# Side-chain changes in a minibinder against a Microvirga cupin domain-containing protein

Target sequence: MKNLVLLLACLCWVLPAQAQQQGQAIRFEAVPSQGLFKGAMPDLPKADRLEARVRPFTVRPGMVDAMWHSHPTPIVGYVIDGVVAIEIKGQGISQFKAGEAFLEPANTVMRASNPGQDVAKVVVFQVSPPEAAYSEMAPPQE

Starting binder sequence: SRKAELLAKLREATKDLRDRIRAGEEVTQQDIDEVFLKFEDENKATPMELYKLYKKFMKENMGGNPQFI

Backbone model:
């Protein structure tokens, strides 16, 4: 009985990791032997001209975005220091700590926060048509 | 009217932000959000009221869309 419970506990470790990737901002797979983070990136823009956008952020402890918003193209993020949380409206919240990478899906209503006690630092990367907005505010429902 | 009252109160609440922007000082998205979240709490602004005021501020003072993570 105890040995069966331990085996189930090991299986539970695998199952929670898969469930977290399916319902929320996508945590990239770490491949430490290669110094790599990877994951699927759906909805890449198709345009005659594209540019790379890189934005570093310093996020004060306890900050929450004042507005729900979306990005017209996918955002790849990497946490340098601290913790950043991404909440997808109506689905849930995921936390990413230093050394983790994530995807913010395109056209998905979300907001970010720093739930930690320290300043967080994150860098985000986007490939976008030059004329497309970086973020678009989402109106609340009346 | 309530809209006019909220606009007048927002003008006071955002004065320091607007002065810093006019002076060419760096104003972050979080600096703006702190002011608006405090304003929301103090005036019991509805989500739609806050959204409209925020959008107007960004258009008039920051040249467009916000830069969220």
């Amino acid at each position: 009985m105890k040995n069966l419970v331990l085996l189930l506990a090991c299986l539970c470790w695998v199952l929670p990791a898969q469930a977290q990737q399916q319902g929320q901002a996508i945590r990239f797979e770490a491949v430490p032997s290669q110094g790599l983070f990877k994951g699927a990136m759906p909805d890449l823009p198709k345009a005659d001209r594209l540019e790379a956008r890189v934005r570093p952020f310093t996020v004060r402890p306890g900050m929450v975005d004042a507005m729900w918003h979306s990005h017209p193209t996918p955002i790849v993020g990497y946490v340098i220091d601290g913790v950043v949380a991404i909440e997808i409206k109506g689905q849930g919240i995921s936390q990413f700590k230093a050394g983790e990478a994530f995807l913010e899906p395109a056209n998905t209503v979300m907001r970010a926060s720093n739930p930690g006690q320290d300043v967080a630092k994150v860098v985000v990367f986007q490939v976008s048509p030059p004329e497309a907005a970086y973020s678009e505010m989402a109106p609340p429902q009346e | 009217s309530r809209k006019a009252e909220l606009l007048a109160k927002l003008r006071e609440a955002t004065k320091d932000l607007r002065d810093r922007i006019r002076a060419g000082e760096e104003v972050t998205q979080q600096d703006i959000d702190e002011v608006f979240l405090k304003f929301e709490d103090e005036n019991k602004a509805t989500p739609m009221e806050l959204y409209k005021l925020y959008k107007k501020f960004m258009k008039e003072n920051m040249g467009g869309n916000p830069q969220f993570i």

All structures and effects on binding described here come from computation, not experiment.

## Helix 2 and the helix 3 edge

The starting binder is the current lead, and its Leu37, in helix 2, rests against target Ala66. The computed result for Leu37→Phe is essentially unaltered binding. The ring keeps Ala66 and also reaches target Val64, but the extra contact appears to add little, and Leu37 stays.

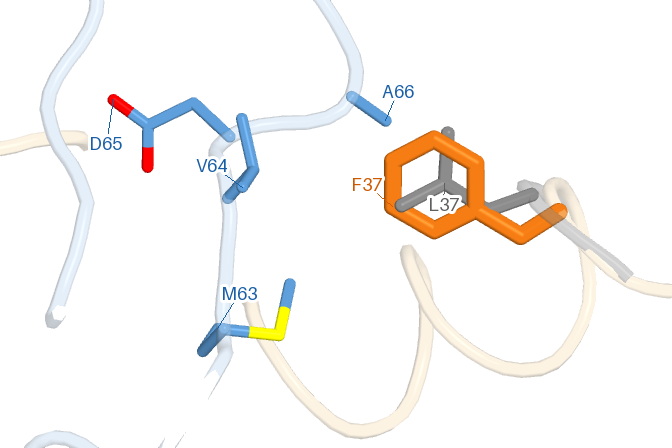
Leu37→Phe near target Val64 and Ala66, with the old side chain in gray, the new one in orange and target residues in blue. Throughout, dashed lines are the polar contacts of just the one model drawn; a bond that most other predictions lack is treated as absent in the text.

The next design makes Gln30→Asp in helix 2. Binder Gln30 hydrogen-bonds to the backbone of target Thr58 and Arg60 and lies against Val59 and Met63. Owing to this change, the complex is predicted to strengthen. Asp30 gives up Thr58 and Val59, keeps the backbone hydrogen bonds with Arg60, and packs against Arg60 and Met63. A negative charge probably suits the neighborhood of the arginine, although no salt bridge is modelled. This design becomes the current lead.

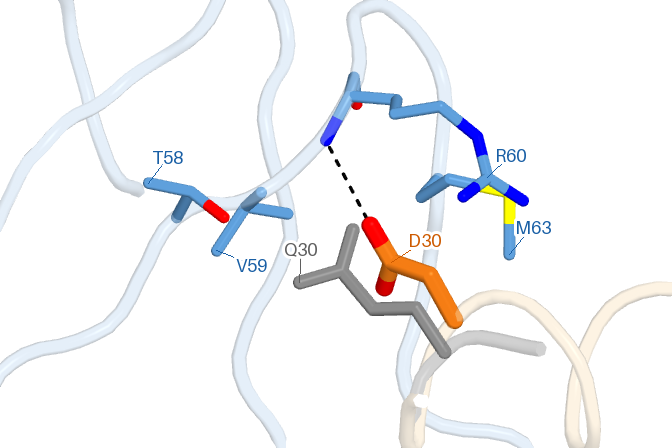
Gln30→Asp with target Thr58, Val59, Arg60 and Met63.

In helix 3, binder Met48 touches target Pro140. If Met48→Val is tested, it should come out about level with the current lead. Valine retains Pro140 and also meets target Glu142, suggesting that a long side chain is unnecessary here. The change is not kept.

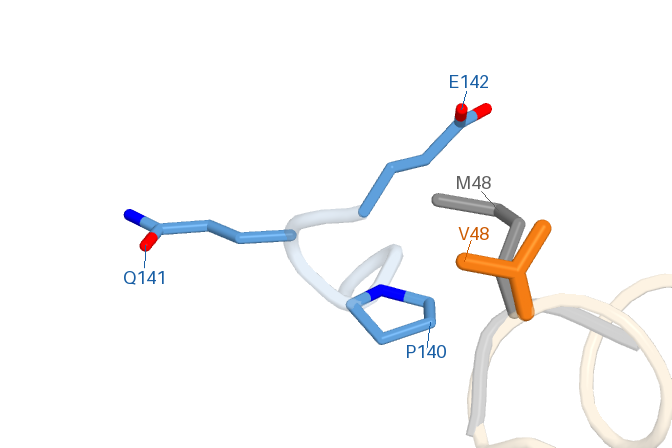
Met48→Val beside target Pro140, Gln141 and Glu142.

Leu37→Tyr revisits the binder's contact with target Ala66. Its predicted effect on binding is neutral. Tyrosine stays on Ala66 and adds hydrogen bonds to the backbone of target Val64 and Asp65. These may only repay the cost of stripping water from the polar groups, and Leu37 remains.

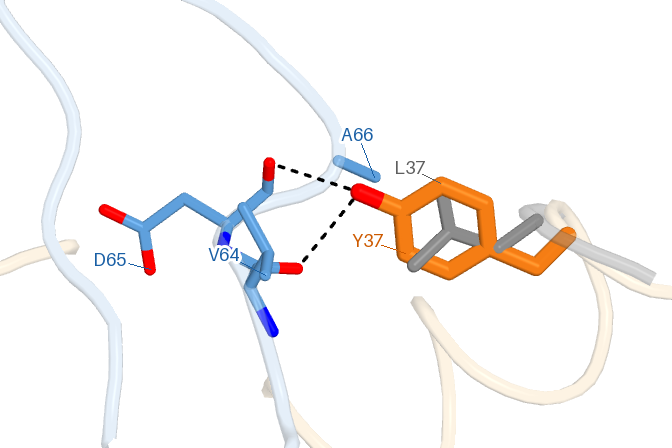
Leu37→Tyr with target Val64, Asp65 and Ala66.

Met48→Leu places a branched side chain where the binder's methionine meets target Pro140. Carrying it, the binder forms a modelled interaction that roughly matches that of the current lead. Leucine makes the same contact, so the two nonpolar residues seem interchangeable. Met48 is retained.

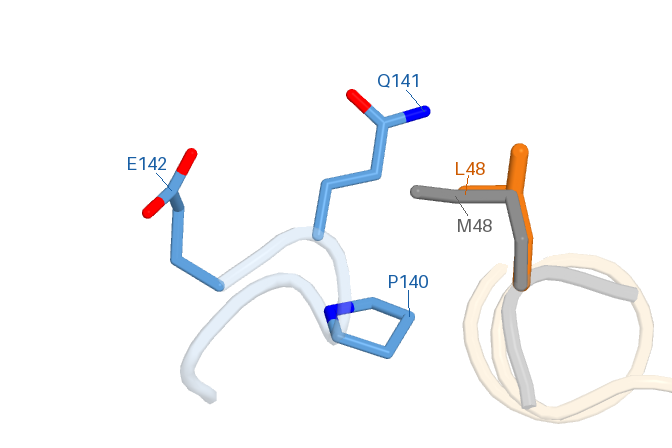
Met48→Leu alongside target Pro140, Gln141 and Glu142.

Binder Gln29, in helix 2, has no persistent contact with the target. For Gln29→Lys, the computation gives tighter binding. Lys29 forms a salt bridge with target Asp65, which also lies near the like-charged binder Asp33, so the positive charge plausibly both adds attraction and eases repulsion.

Other contacts shift too. Binder Glu34 gains target Met63, and binder Gln67 gains target Phe57. Binder Asn65 trades a hydrogen bond to the target Ser135 backbone for contact with Met137, while binder Pro66 and Phe68 leave target Met137 and Asp65, respectively. The design, carrying Asp30 and Lys29, becomes the current lead.

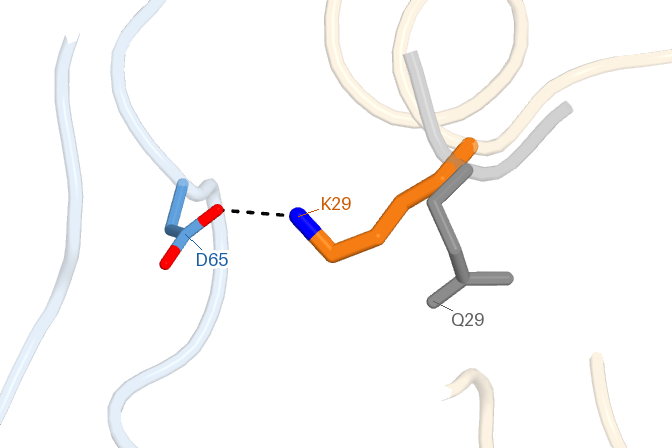
Gln29→Lys and target Asp65.

## The C-terminal loop

Binder Asn65 lies against target Met137. With Asn65→Asp, the complex is expected to hold much as before. The similarly shaped aspartate keeps that contact, and its charge finds no partner on the target, which may explain the indifference. Asn65 stays.

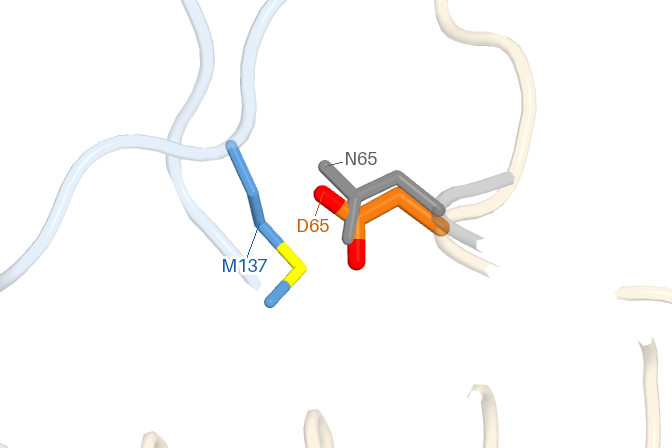
Binder Asn65→Asp next to target Met137.

Phe68→Val alters a binder residue that packs against target Met67, His69, Ser135 and Met137, with a backbone hydrogen bond to Tyr134. If tested, this design should fall far behind the current lead. Valine keeps the hydrogen bond and His69 but loses the other partners, and new contacts from binder Pro66 to target Ser135 and Met137 do not compensate. The broad ring probably fills a space that valine cannot span, and Phe68 is kept.

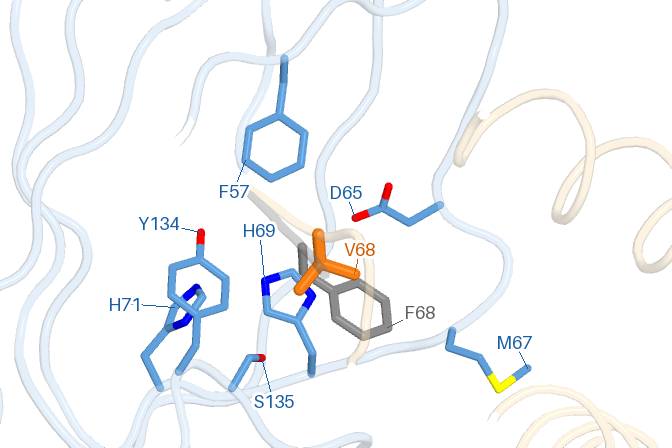
Phe68→Val among target Met67, His69, Tyr134 and Ser135.

## Contacts with target Ala66 and Pro140

Leu37→Gln puts a polar amide where the binder's leucine covers target Ala66. The predicted effect is unfavorable for binding. Gln37 still touches Ala66 and hydrogen-bonds to the backbone of target Val64, while binder Glu34 loses target Met63. Since phenylalanine and tyrosine are tolerated, albeit in earlier backgrounds, the position seems to need nonpolar surface more than a hydrogen bond. The change is dropped.

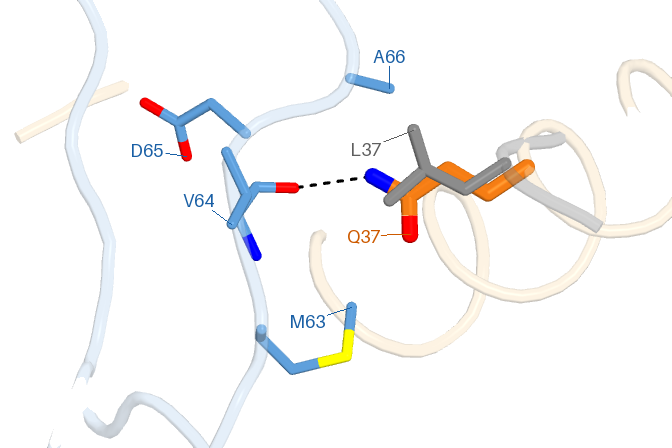
Leu37→Gln near target Val64 and Ala66.

Binder Pro47, in helix 3, sits against target Pro140. Carrying Pro47→Leu, the binder is predicted to interact far more weakly than the current lead. Leucine still touches Pro140, so the local contact does not explain the loss. Elsewhere, binder Asp30 stops packing on target Arg60, and binder Gln67 loses its hydrogen bond to target Arg55. The extra bulk may shift how the binder sits, and Pro47 stays.

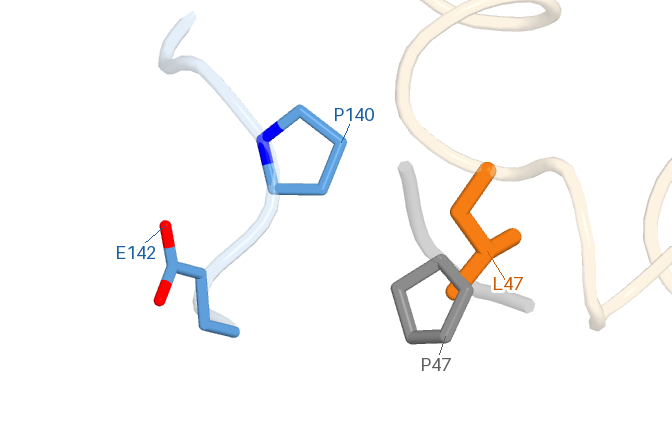
Pro47→Leu with target Pro140 and Glu142.

## Helix 2 along target Arg60 to Ala66

Binder Asp33 packs on target Ala66 and hydrogen-bonds to its backbone, while lying close to the negative charge of target Asp65. Asp33→Ser yields weaker computed binding. Serine removes the like-charge pairing, keeps the hydrogen bond, and touches both Asp65 and Ala66. Its hydroxyl may be a poorer partner for the backbone than a carboxylate, outweighing any relief from repulsion. Asp33 is retained.

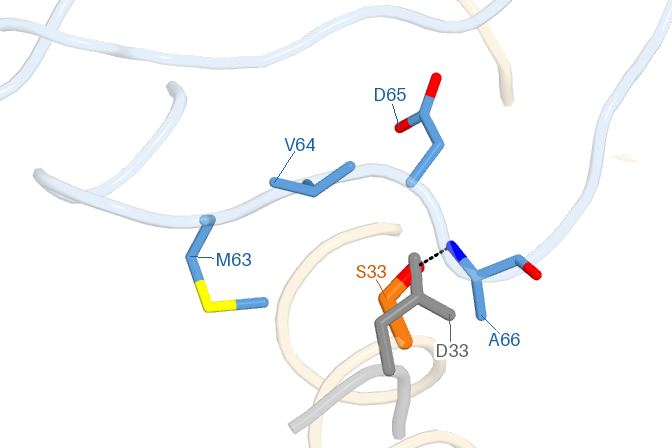
Asp33→Ser beside target Asp65 and Ala66.

Asp33→Gln offers a longer, neutral side chain at the same contact with target Ala66. Owing to it, the modelled complex weakens greatly. Gln33 hydrogen-bonds to the backbone of target Val64 and Ala66, but its packing moves from Ala66 to Met63, and binder Gln67 loses target Arg55. Both the added length and the missing charge may contribute. The change is not adopted.

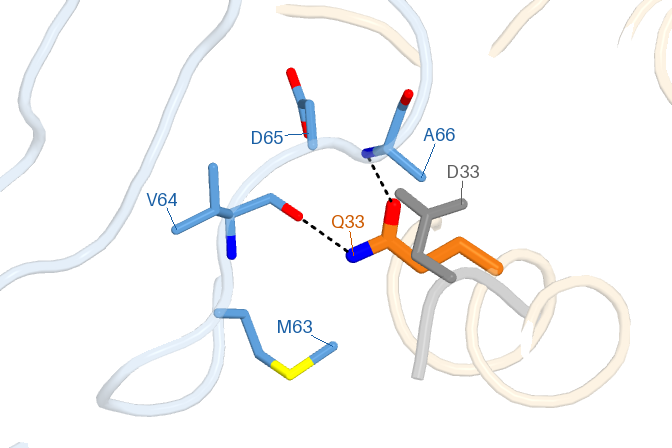
Asp33→Gln with target Met63, Val64 and Ala66.

Binder Glu34 forms a salt bridge with target Arg60 and leans on Met63. If Glu34→Gln is tested, it should finish roughly even with the current lead. Glutamine keeps Met63 but gives up the salt bridge. That bridge seems dispensable, perhaps because binder Asp30 and Asp31 still supply negative charge around Arg60. Glu34 stays.

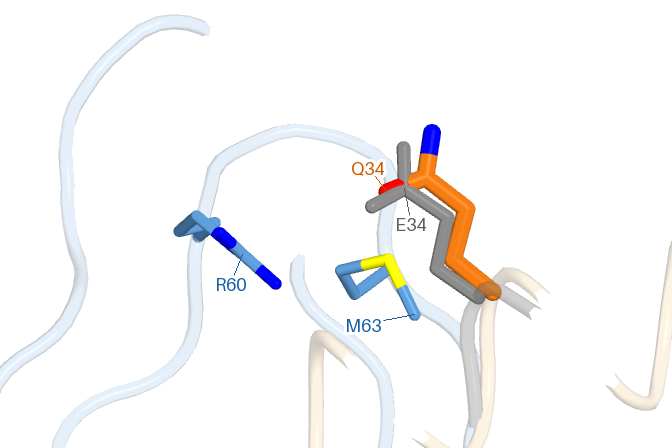
Glu34→Gln near target Arg60 and Met63.

Asp33→Gly removes the binder side chain that engages target Ala66. The expected effect on binding is strongly unfavorable. Glycine only grazes target Met63 and Ala66, loses the hydrogen bond, and may also loosen helix 2. Together with serine and glutamine, it suggests that a short carboxylate is worth more here than its proximity to target Asp65 costs. Asp33 is kept.

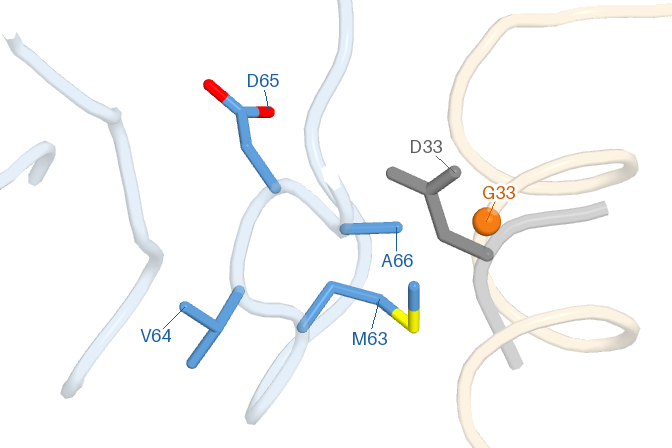
Asp33→Gly alongside target Met63 and Ala66.

## Helix 3 along target Met137 to Pro140

Binder Lys55 lies against target Met137. Carrying Lys55→Phe, the binder has a weaker predicted interaction than the current lead. Phenylalanine also touches Met137 but finds no new partner, while binder Pro66 replaces Asn65 against that methionine. A rigid ring may fit beside the binder's loop less well than flexible lysine, though the contacts leave the cause uncertain. Lys55 remains.

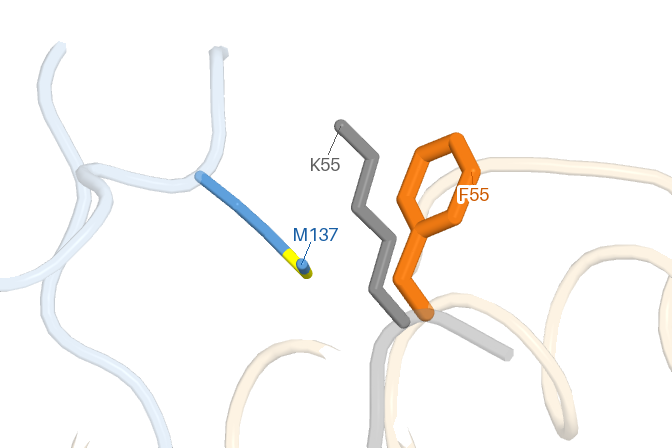
Lys55→Phe and target Met137.

Pro47→Ala trims the binder residue resting on target Pro140. Computed binding is about the same. Alanine preserves the contact, and, set beside the leucine result, this suggests that small size matters more than the proline ring itself. The change is not carried forward.

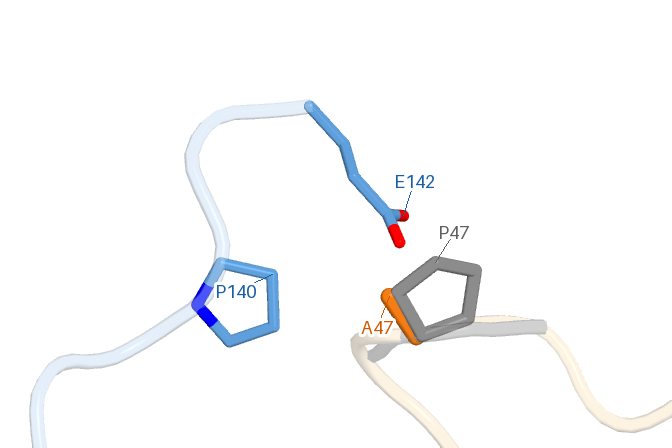
Pro47→Ala beside target Pro140 and Glu142.

Met48→Leu is now made with Lys29 present, again replacing a methionine that touches target Pro140. The complex is predicted to be about as stable as before. Leucine keeps the same contact, reinforcing the view that this position accepts various nonpolar side chains. Met48 stays.

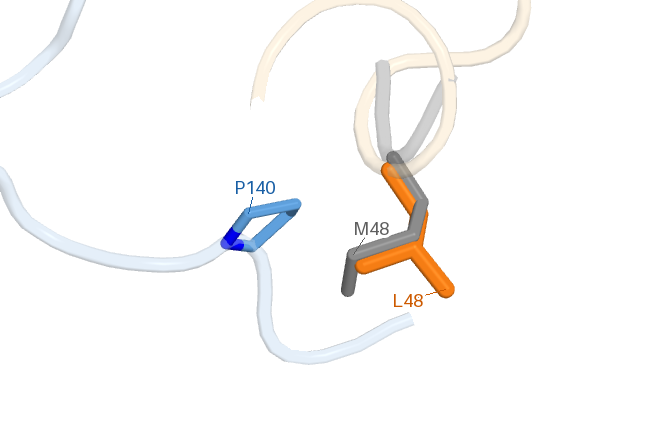
Met48→Leu next to target Pro140.

## The whole interface

The best design overall carries Gln30→Asp and Gln29→Lys. It is predicted to bind far better than the starting binder, and its interface is modelled with confidence.

Final binder sequence: SRKAELLAKLREATKDLRDRIRAGEEVTKDDIDEVFLKFEDENKATPMELYKLYKKFMKENMGGNPQFI

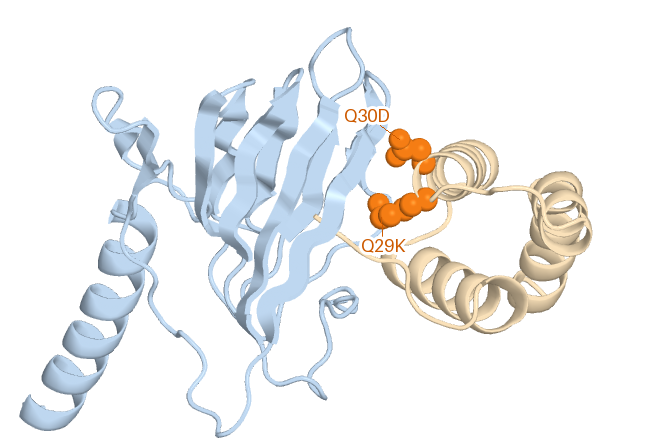
The final complex, with the target in pale blue, the binder in pale orange, and the side chains that differ from the start as orange spheres.

Along helix 2, the predictions favor complementary charge: lysine at binder position 29 to pair with target Asp65, and aspartate at 30 beside target Arg60. They also favor keeping binder Asp33 against the target Ala66 backbone despite the nearby like charge, and avoiding serine and especially glutamine or glycine there. Binder position 34 can do without its charge, while position 37 prefers leucine or an aromatic ring to glutamine.

In helix 3, the predictions favor a small residue, proline or alanine, at binder position 47 against target Pro140, and strongly disfavor leucine. Position 48 accepts methionine, valine or leucine, and position 55 does better with lysine than phenylalanine. Binder Leu50, Tyr51 and Tyr54 together cover target Met67 and Met137 through Pro140, although their individual importance is untested.

In the C-terminal loop, the predictions favor the large ring of binder Phe68 among target Met67, His69, Ser135 and Met137, where valine is very costly. Binder position 65 takes asparagine or aspartate. Binder Gln67, against target Arg55 and Phe57, and binder Ile69, with backbone hydrogen bonds to target His69 and His71, are also untested but belong to the modelled interface that a new design would build on.